# An antibody Fv against a large polyvalent protein associated domain

The surface this antibody starts out covering is a mixed one: an acidic loop leads into a helix bearing hydrophobic and basic side chains, and nearby strands offer a glutamate and a tyrosine. It belongs to a large polyvalent protein associated domain-containing protein, of which the sequence here may be a single domain.

Target: MAQAIITKFVNPTATRNPRVKATGWNGSLTITWRDDLGVYGNHRAAAEELIKKFNARAGVEFEIVAGGELPDQSGYAFIVA

Starting Fv: VH: QVQLQQSGTELKKPGASVKISCKATGYTITDHAMEWIKQRPGHGLEWIGEISLRRRYINYNENFKGKATFTANTSSNTVYMQLSSLTSEDSAVYYCARELELGGLDYWGQGTLVTVSA VL: DIVMTQSQKFMSTSVGDRVSVTCKASQNVYDVVAWYQEKPGQSPKTLIYSATTRHSGVPDRFTGSASGTDFTLTITNVQSEDLAEYFCQQSFYSPATFGGGTKLEIK

This is the structural model for those sequences.
């Protein structure tokens, strides 16, 4: 069964650094932007962290099988199976 | 069709600076990030950094911070890289290349040879 | 920085053969790996991105594959125009880093 994860850049505020929010079928999480990762790398890392959380919770081995940038370039969509 | 046309060969003295242009045709530079690559014979390829106008984002390789500066002119659809305080180690071919959204590069400029000699 | 190791600097083959160029990442870069072809006197051209996806216009005799941190570019039915240097690149981490290159000679 294939599922989707969407990642979006979250702008910094006066008190918070830039972030990436990953949202999936059973939750979301946010990671702080990492300067040691590329742009796609930051989005991929956020999606991978969410998948890790889902896999640990459900005892499964989901992985990313496809992805693409959203049309408005606000983030990425990942297909997970 | 996408093309990246770079400015011509540069001959410079140590301590000078140089500004290399990369004019894009077939797309608008605000839609895709541009990356810069250094190639020296026998030393392979080095990533210098990237500029994304849409994301308002510039990232330099630590090794090139203070050496390279990226700018752009949207009216001429052109990205620039300036190299400052040139030394013989800056003698290389420099490429601009367009970033792929999933990482990597899809189109490369023809390269600009910079030669630094006393 | 992530090291991309192309252990073979030079390879020699014949027209019609099958050849594999290898590249190893020093740590997990997922599938964020590209392959480039640089022919003599020409700028690099993109062959493969996302480890396995051919860029537009690239012949299907070029195939990318991955196993863990090991990445392979395979050229089947090698043609004389495949005389080039081949580079891998990871771009998951910043700075993006390239392999040292593999020069393919055609007998």

Binder residues are marked HC (heavy chain) or LC (light chain), and unmarked residues belong to the target. Numbering is sequential along each chain shown. All structures and binding effects here are computed, not measured. Each mutant is made from, and compared with, the best design so far, called the working design.

## CDR-H2 and the light chain around the helix

The first mutant is HC Tyr57Leu + HC Asn59Trp. The tyrosine rests against Val39, while the asparagine has no steady partner. Against the target, this mutant is predicted to perform worse than the starting design. The tryptophan reaches Trp33 and Asp35, but the leucine only grazes Val39. The added bulk may not make up for that weakened packing.

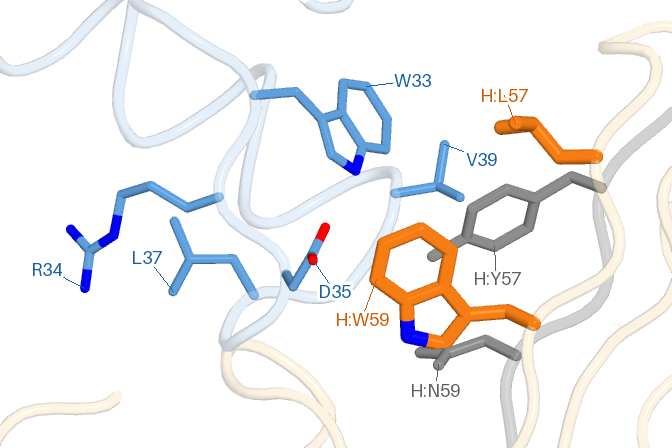
HC Tyr57Leu + HC Asn59Trp near Trp33, Asp35 and Val39, with old side chains in gray, new ones in orange and target residues in blue. Dashes in these pictures mark polar contacts in a single prediction; the description keeps to bonds found in a majority of the models.

In HC Tyr57Arg + LC Tyr30Ser + LC Phe92Leu, three aromatics are replaced. HC Tyr57 touches Val39, LC Tyr30 lies against Arg44 and Glu48, and LC Phe92 covers Leu37, Gly41 and Arg44. The mutant is modelled to engage the target far less strongly, and no reliable pose emerges. Stripping the light-chain rings from the helix is a plausible cause, though the substitutions cannot be separated.

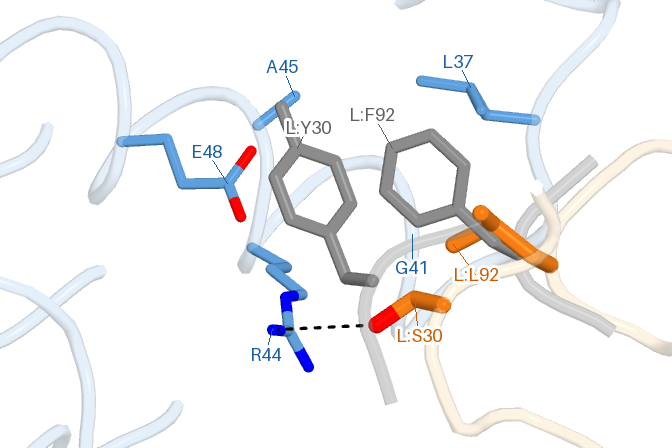
LC Phe92Leu and LC Tyr30Ser with Leu37, Gly41, Arg44 and Glu48.

HC Arg55His replaces an arginine that packs against Val39 and forms a salt bridge with Glu69. With this substitution, the binder is expected to bind less avidly. Histidine keeps the Val39 contact, and HC Arg54 now touches Glu69, but the salt bridge is gone. A shorter, mostly neutral side chain probably serves this acidic spot poorly.

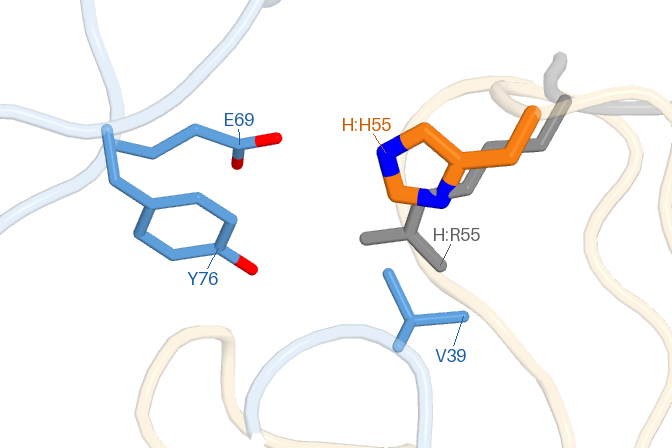
HC Arg55His with Val39, Glu69 and Tyr76.

## The acidic residues and the Phe9 edge

Next is HC Tyr57Arg + HC Leu102Arg + LC Asp31Gln. HC Tyr57 sits on Val39, HC Leu102 touches Tyr40, Gly67 and Tyr76, and LC Asp31 pairs with Arg44. This mutant is predicted to perform better, and it becomes the working design.

The pose shifts. HC Arg57 forms a salt bridge with Asp35, HC Arg102 lies against Glu69, and LC Gln31 has no steady contact. HC Arg54 leaves Gln73 for Phe9, while HC Arg55 trades Val39 and Glu69 for Phe9 and Trp33. Bringing positive charge to both carboxylates likely helps, but no single substitution can take the credit.

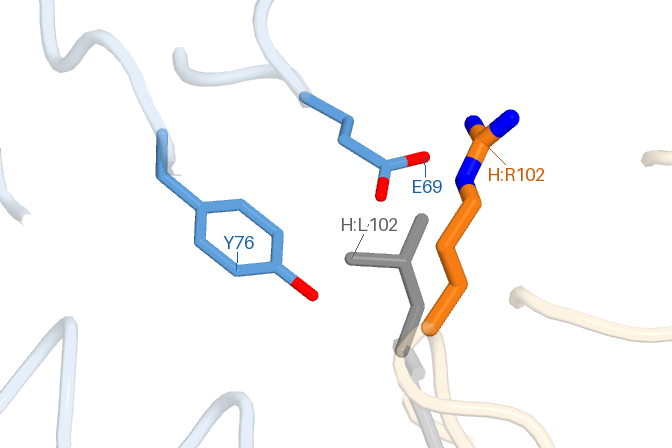
HC Leu102Arg with Glu69 and Tyr76, the old binder laid onto the new pose.

HC Arg54Glu + HC Arg56Lys alters the arginine on Phe9 and another that packs against Pro12 and hydrogen-bonds to the Thr13 backbone. The mutant is computed to engage the target far less strongly than the working design. With no trustworthy pose, the reason is uncertain. Reversing a charge could disfavor this face, and lysine may not reproduce arginine's hydrogen bonding.

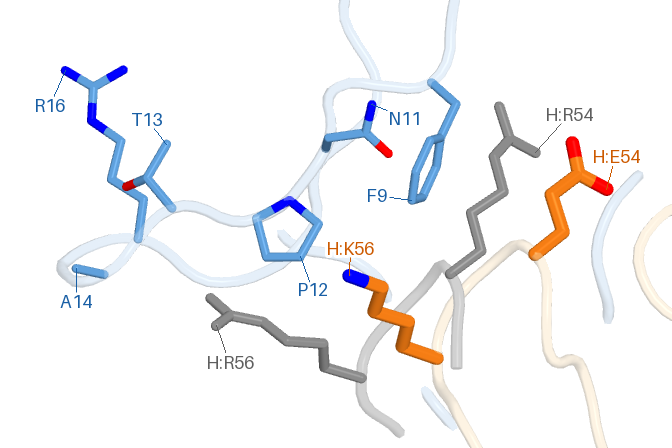
HC Arg54Glu + HC Arg56Lys with Phe9, Pro12 and Thr13.

## The loop from Trp33 to Gly38

LC Ser94Asn changes a serine that touches Asp36 and Leu37, hydrogen-bonds to the Asp35 backbone, and pairs backbone to backbone with Asp36. With this substitution, the binder is predicted to bind more avidly, and it is carried forward. Asparagine keeps those hydrogen bonds and adds one to the Leu37 backbone. Its longer amide appears well suited to bridging the loop's exposed main chain.

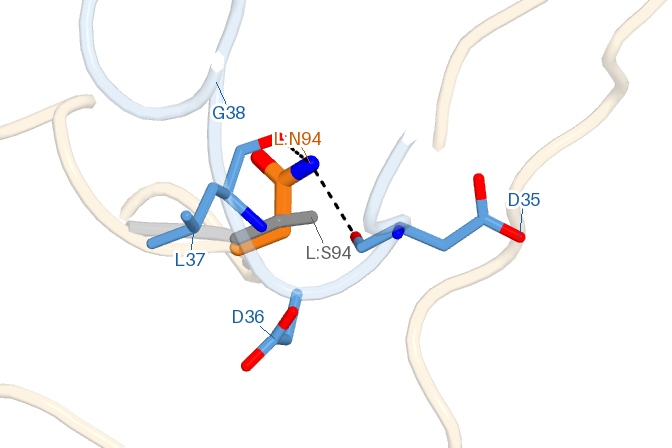
LC Ser94Asn beside Asp35, Asp36, Leu37 and Gly38.

HC Arg57Lys + LC Asn94Phe replaces that asparagine, along with an arginine that touches Pro18, hydrogen-bonds to the Trp33 backbone and pairs with Asp35. Predicted performance is on par with the working design, which stays as it is. Lysine preserves the salt bridge. Phenylalanine keeps the backbone pairing and packs across Asp36, Leu37 and Gly38, perhaps making up for the lost side-chain hydrogen bonds.

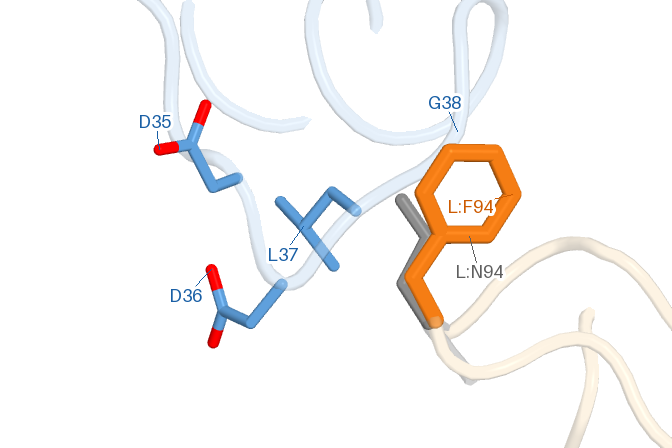
LC Asn94Phe against Asp35, Asp36, Leu37 and Gly38.

HC Arg57Tyr restores the original residue in place of the arginine that spans Pro18, Trp33 and Asp35. The mutant is modelled to engage the target less strongly. Tyrosine packs against Trp33 and hydrogen-bonds to Asp35, but HC Arg54 loses Phe9 and HC Asn59 loses Asp35. Together with the lysine result, this suggests that Asp35 is better met by a positive charge than by a neutral donor.

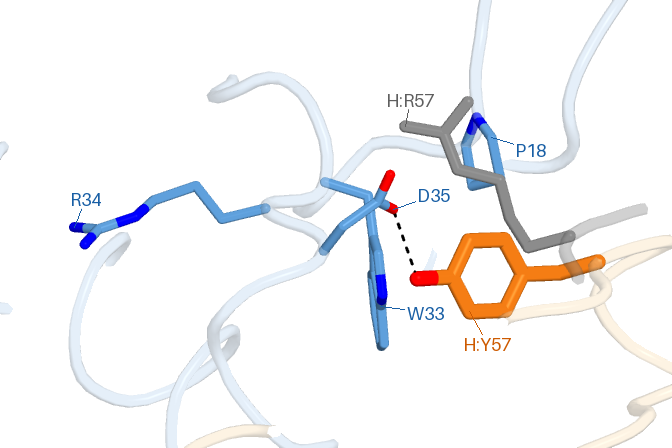
HC Arg57Tyr with Pro18, Trp33 and Asp35.

## The aromatic patch and the strands under CDR-H3

HC Arg55Val shortens the side chain lying against Phe9 and Trp33. With valine, the binder is expected to bind far less avidly. Both rings are still contacted and HC Glu101 now packs against Glu69, while HC Arg54 comes off Phe9. These changes hardly explain so large a drop. Arginine's flat, charged end may interact with the rings in a way valine cannot.

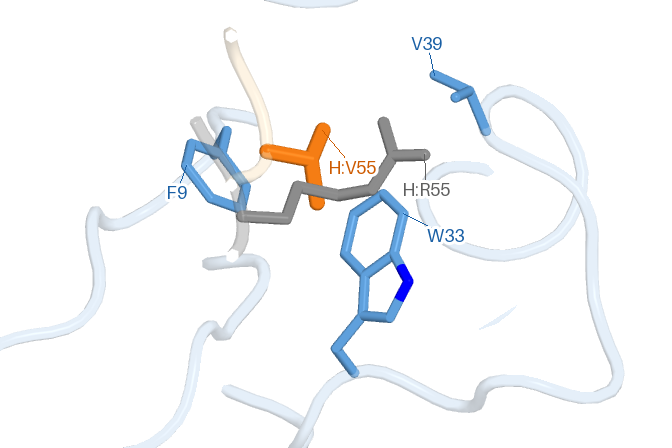
HC Arg55Val with Phe9, Trp33 and Val39.

In HC Asn59Pro + HC Glu101Phe, the outgoing asparagine packs against Asp35 and hydrogen-bonds to its backbone. The glutamate touches Val39, makes a backbone hydrogen bond to Tyr76, and sits close to the like-charged Glu69. This mutant is predicted to perform better and takes over as the working design.

Proline keeps the Asp35 packing without the hydrogen bond. Phenylalanine retains the backbone bond and spreads over Val39, Glu69, Gln73, Gly75 and Tyr76. Relieving repulsion while covering more surface is an appealing explanation, although proline may also contribute by stiffening CDR-H2.

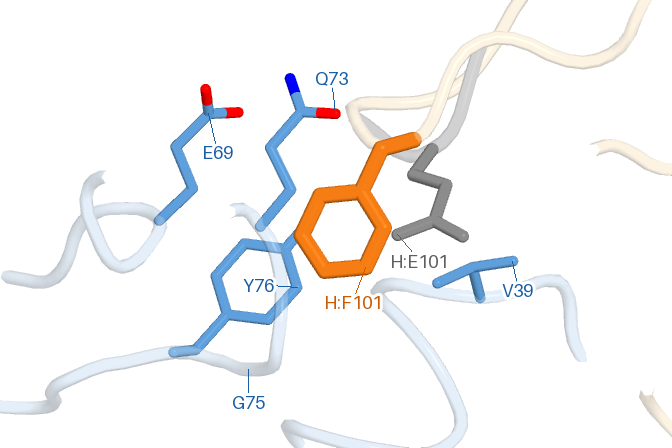
HC Glu101Phe with Val39, Glu69, Gln73, Gly75 and Tyr76.

HC Arg55His returns, now with the arginine resting on Phe9 and Trp33. The mutant is computed to engage the target less strongly. Histidine touches both rings and Val39, but HC Arg54 swaps Phe9 for the Gln73 backbone and HC Arg56 loses its bond to Thr13. Arginine here may help hold its neighbors in place.

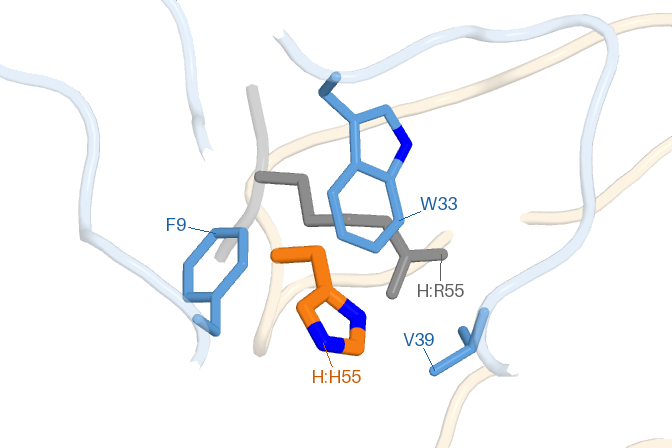
HC Arg55His with Phe9, Trp33 and Val39.

HC Arg56Glu + HC Phe101Leu changes the arginine at Pro12 and Thr13 and the ring that stretches from Val39 to Tyr76. With this pair, the binder is predicted to bind less avidly. Glutamate still touches Pro12 but loses the Thr13 hydrogen bond. Leucine keeps the backbone bond to Tyr76 yet no longer packs against it or Gly75. Either loss could be responsible, and a new contact between HC Glu99 and Val39 apparently does not compensate.

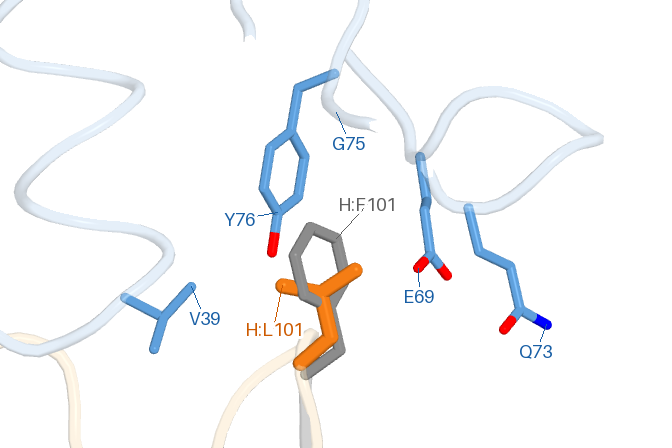
HC Phe101Leu with Val39, Glu69, Gln73, Gly75 and Tyr76.

HC Arg55Leu + LC Tyr93Phe replaces the arginine on Phe9 and Trp33 and a tyrosine on Leu37. Predicted performance is far worse than that of the working design. Both new residues keep those partners, but HC Arg54 leaves Phe9, HC Arg56 loses the Thr13 bond, and HC Arg102 loses the salt bridge it makes with Glu69 in the working design. The valine and histidine results make HC position 55 the likelier cause, though the missing hydroxyl cannot be excluded.

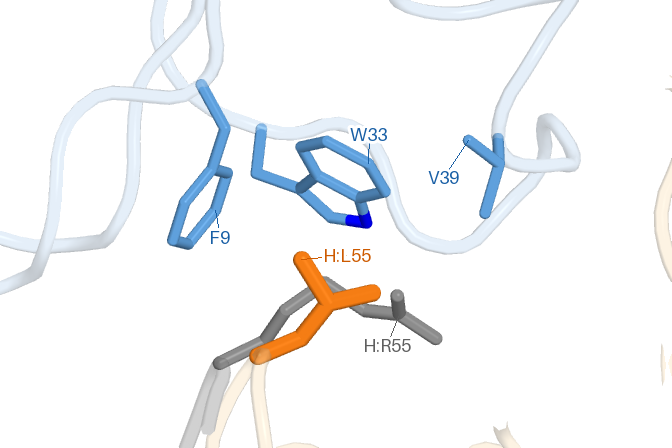
HC Arg55Leu with Phe9, Trp33 and Val39.

## Across the heavy-chain contacts and the light-chain rim

HC Arg54Lys + HC Arg57Pro + LC Tyr30Leu alters the contacts with Phe9, with Pro18 and Asp35, and with Arg44, respectively. The mutant is modelled to engage the target less strongly. The pose shifts: lysine goes to Gln73, proline meets Phe9 and Trp33, and HC Arg55 returns to Val39 and Glu69, while leucine stays on Arg44. This partly resembles the starting arrangement, perhaps because the Asp35 salt bridge no longer anchors the loop.

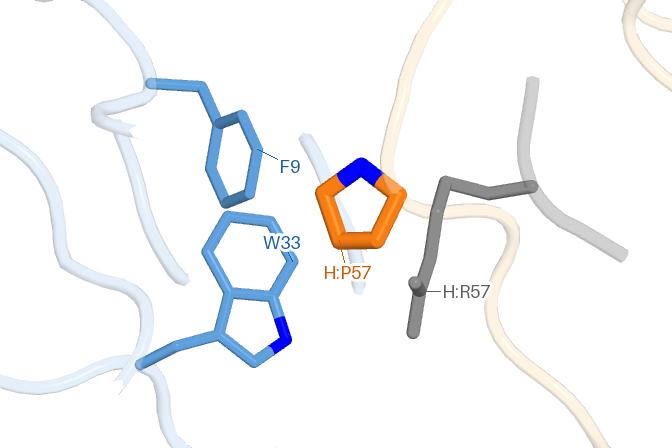
HC Arg57Pro with Phe9 and Trp33, the old binder laid onto the new pose.

HC Phe101Leu + HC Arg102Lys + LC Ser91Thr changes the ring over the strands, the arginine paired with Glu69, and a serine that just brushes Gly38. With these substitutions, the binder is expected to bind less avidly. Leucine misses Gly75, lysine touches Glu69 without a salt bridge, and threonine is as peripheral as serine. The two CDR-H3 changes are the likelier contributors.

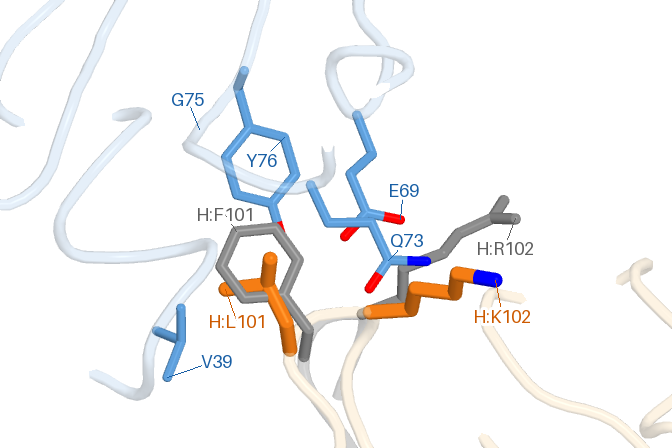
HC Phe101Leu and HC Arg102Lys with Val39, Glu69, Gly75 and Tyr76.

HC Arg55His + HC Arg57Tyr + HC Pro59Asn replaces the residues on Phe9 and Trp33, on Pro18 and Asp35, and on Asp35, respectively. This mutant is predicted to perform far worse. Histidine hydrogen-bonds to Asn11, tyrosine packs against Phe9 and Trp33, and asparagine regains the Asp35 backbone, but the salt bridges to Asp35 and Glu69 both disappear. Each arginine substitution was unfavorable alone, so their costs probably accumulate.

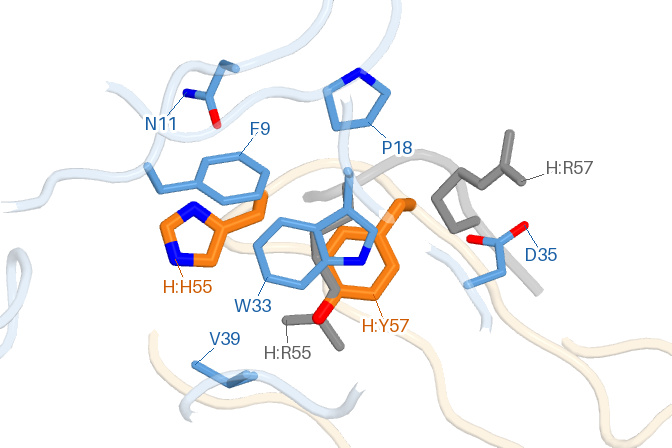
HC Arg55His and HC Arg57Tyr with Phe9, Asn11, Trp33 and Asp35.

HC Arg102Ile swaps out the arginine that packs against Glu69 and forms a salt bridge with it. The mutant is computed to engage the target less strongly. Isoleucine settles on Tyr76, which the original leucine also touched. This single substitution suggests that pairing with Glu69 is worth more here than hydrophobic packing.

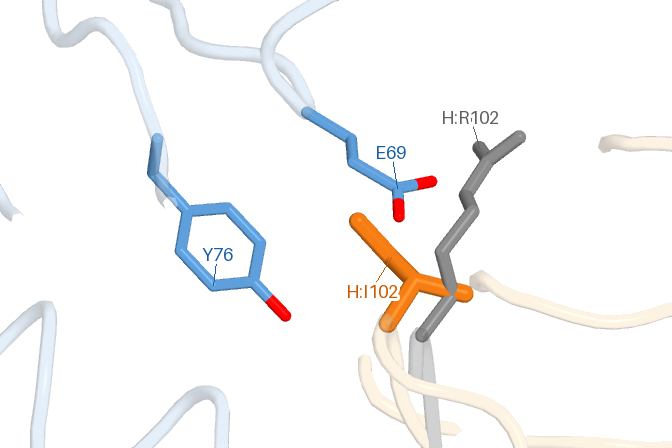
HC Arg102Ile with Glu69 and Tyr76.

HC Arg54Tyr + LC Asn94Ser replaces the arginine on Phe9 and the asparagine bonded to the backbone from Asp35 to Leu37. With this pair, the binder is predicted to bind far less avidly. Tyrosine still touches Phe9, while serine gives up the Leu37 hydrogen bond. That undoes an earlier gain, and losing a CDR-H2 charge may add to the cost, though the contacts alone do not explain its size.

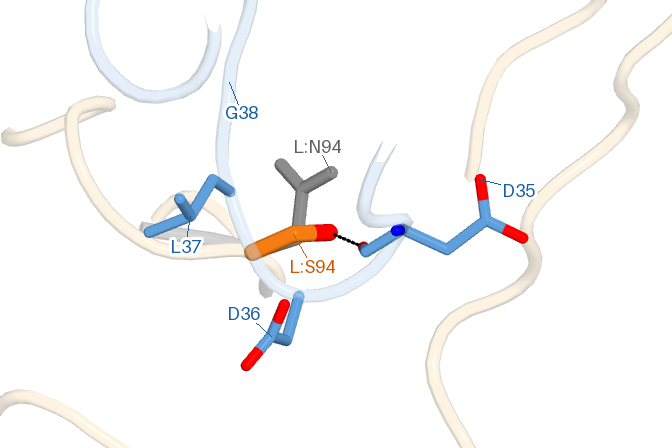
LC Asn94Ser beside Asp35, Asp36, Leu37 and Gly38.

## The whole interface

The best design overall carries HC Tyr57Arg + HC Asn59Pro + HC Glu101Phe + HC Leu102Arg + LC Asp31Gln + LC Ser94Asn. It is predicted to bind far better than the starting Fv, with a confidently modelled interface.

Final Fv: VH: QVQLQQSGTELKKPGASVKISCKATGYTITDHAMEWIKQRPGHGLEWIGEISLRRRRIPYNENFKGKATFTANTSSNTVYMQLSSLTSEDSAVYYCARELFRGGLDYWGQGTLVTVSA VL: DIVMTQSQKFMSTSVGDRVSVTCKASQNVYQVVAWYQEKPGQSPKTLIYSATTRHSGVPDRFTGSASGTDFTLTITNVQSEDLAEYFCQQSFYNPATFGGGTKLEIK

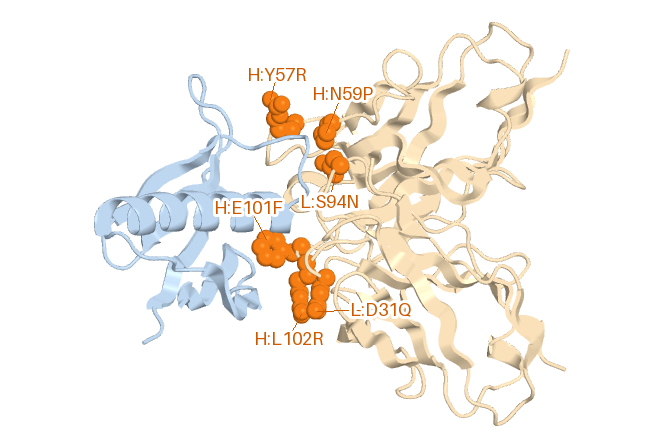
The final complex, with the target in pale blue, the binder in pale orange and the side chains that differ from the start as orange spheres.

The predictions favor positive charge facing the target's carboxylates: arginine, or possibly lysine, at HC 57 for Asp35, and arginine at HC 102 for Glu69. They also favor arginine at HC 55 against Phe9 and Trp33. Keeping HC Arg54 on Phe9 and HC Arg56 at Pro12 and Thr13 looks prudent, though neither was changed alone.

Again on evidence from combined substitutions, the preferred design has a large, neutral ring at HC 101 between Val39 and Tyr76, proline at HC 59, and the aromatics LC Tyr30 and LC Phe92 on the helix. At LC 94, asparagine is favored over serine for reaching the loop backbone, and phenylalanine may be an alternative.

The predictions argue against acidic residues at HC 54, 56 and 101, smaller side chains on the helix, and trading the heavy-chain arginines for neutral residues, even ones that touch the same parts of the target.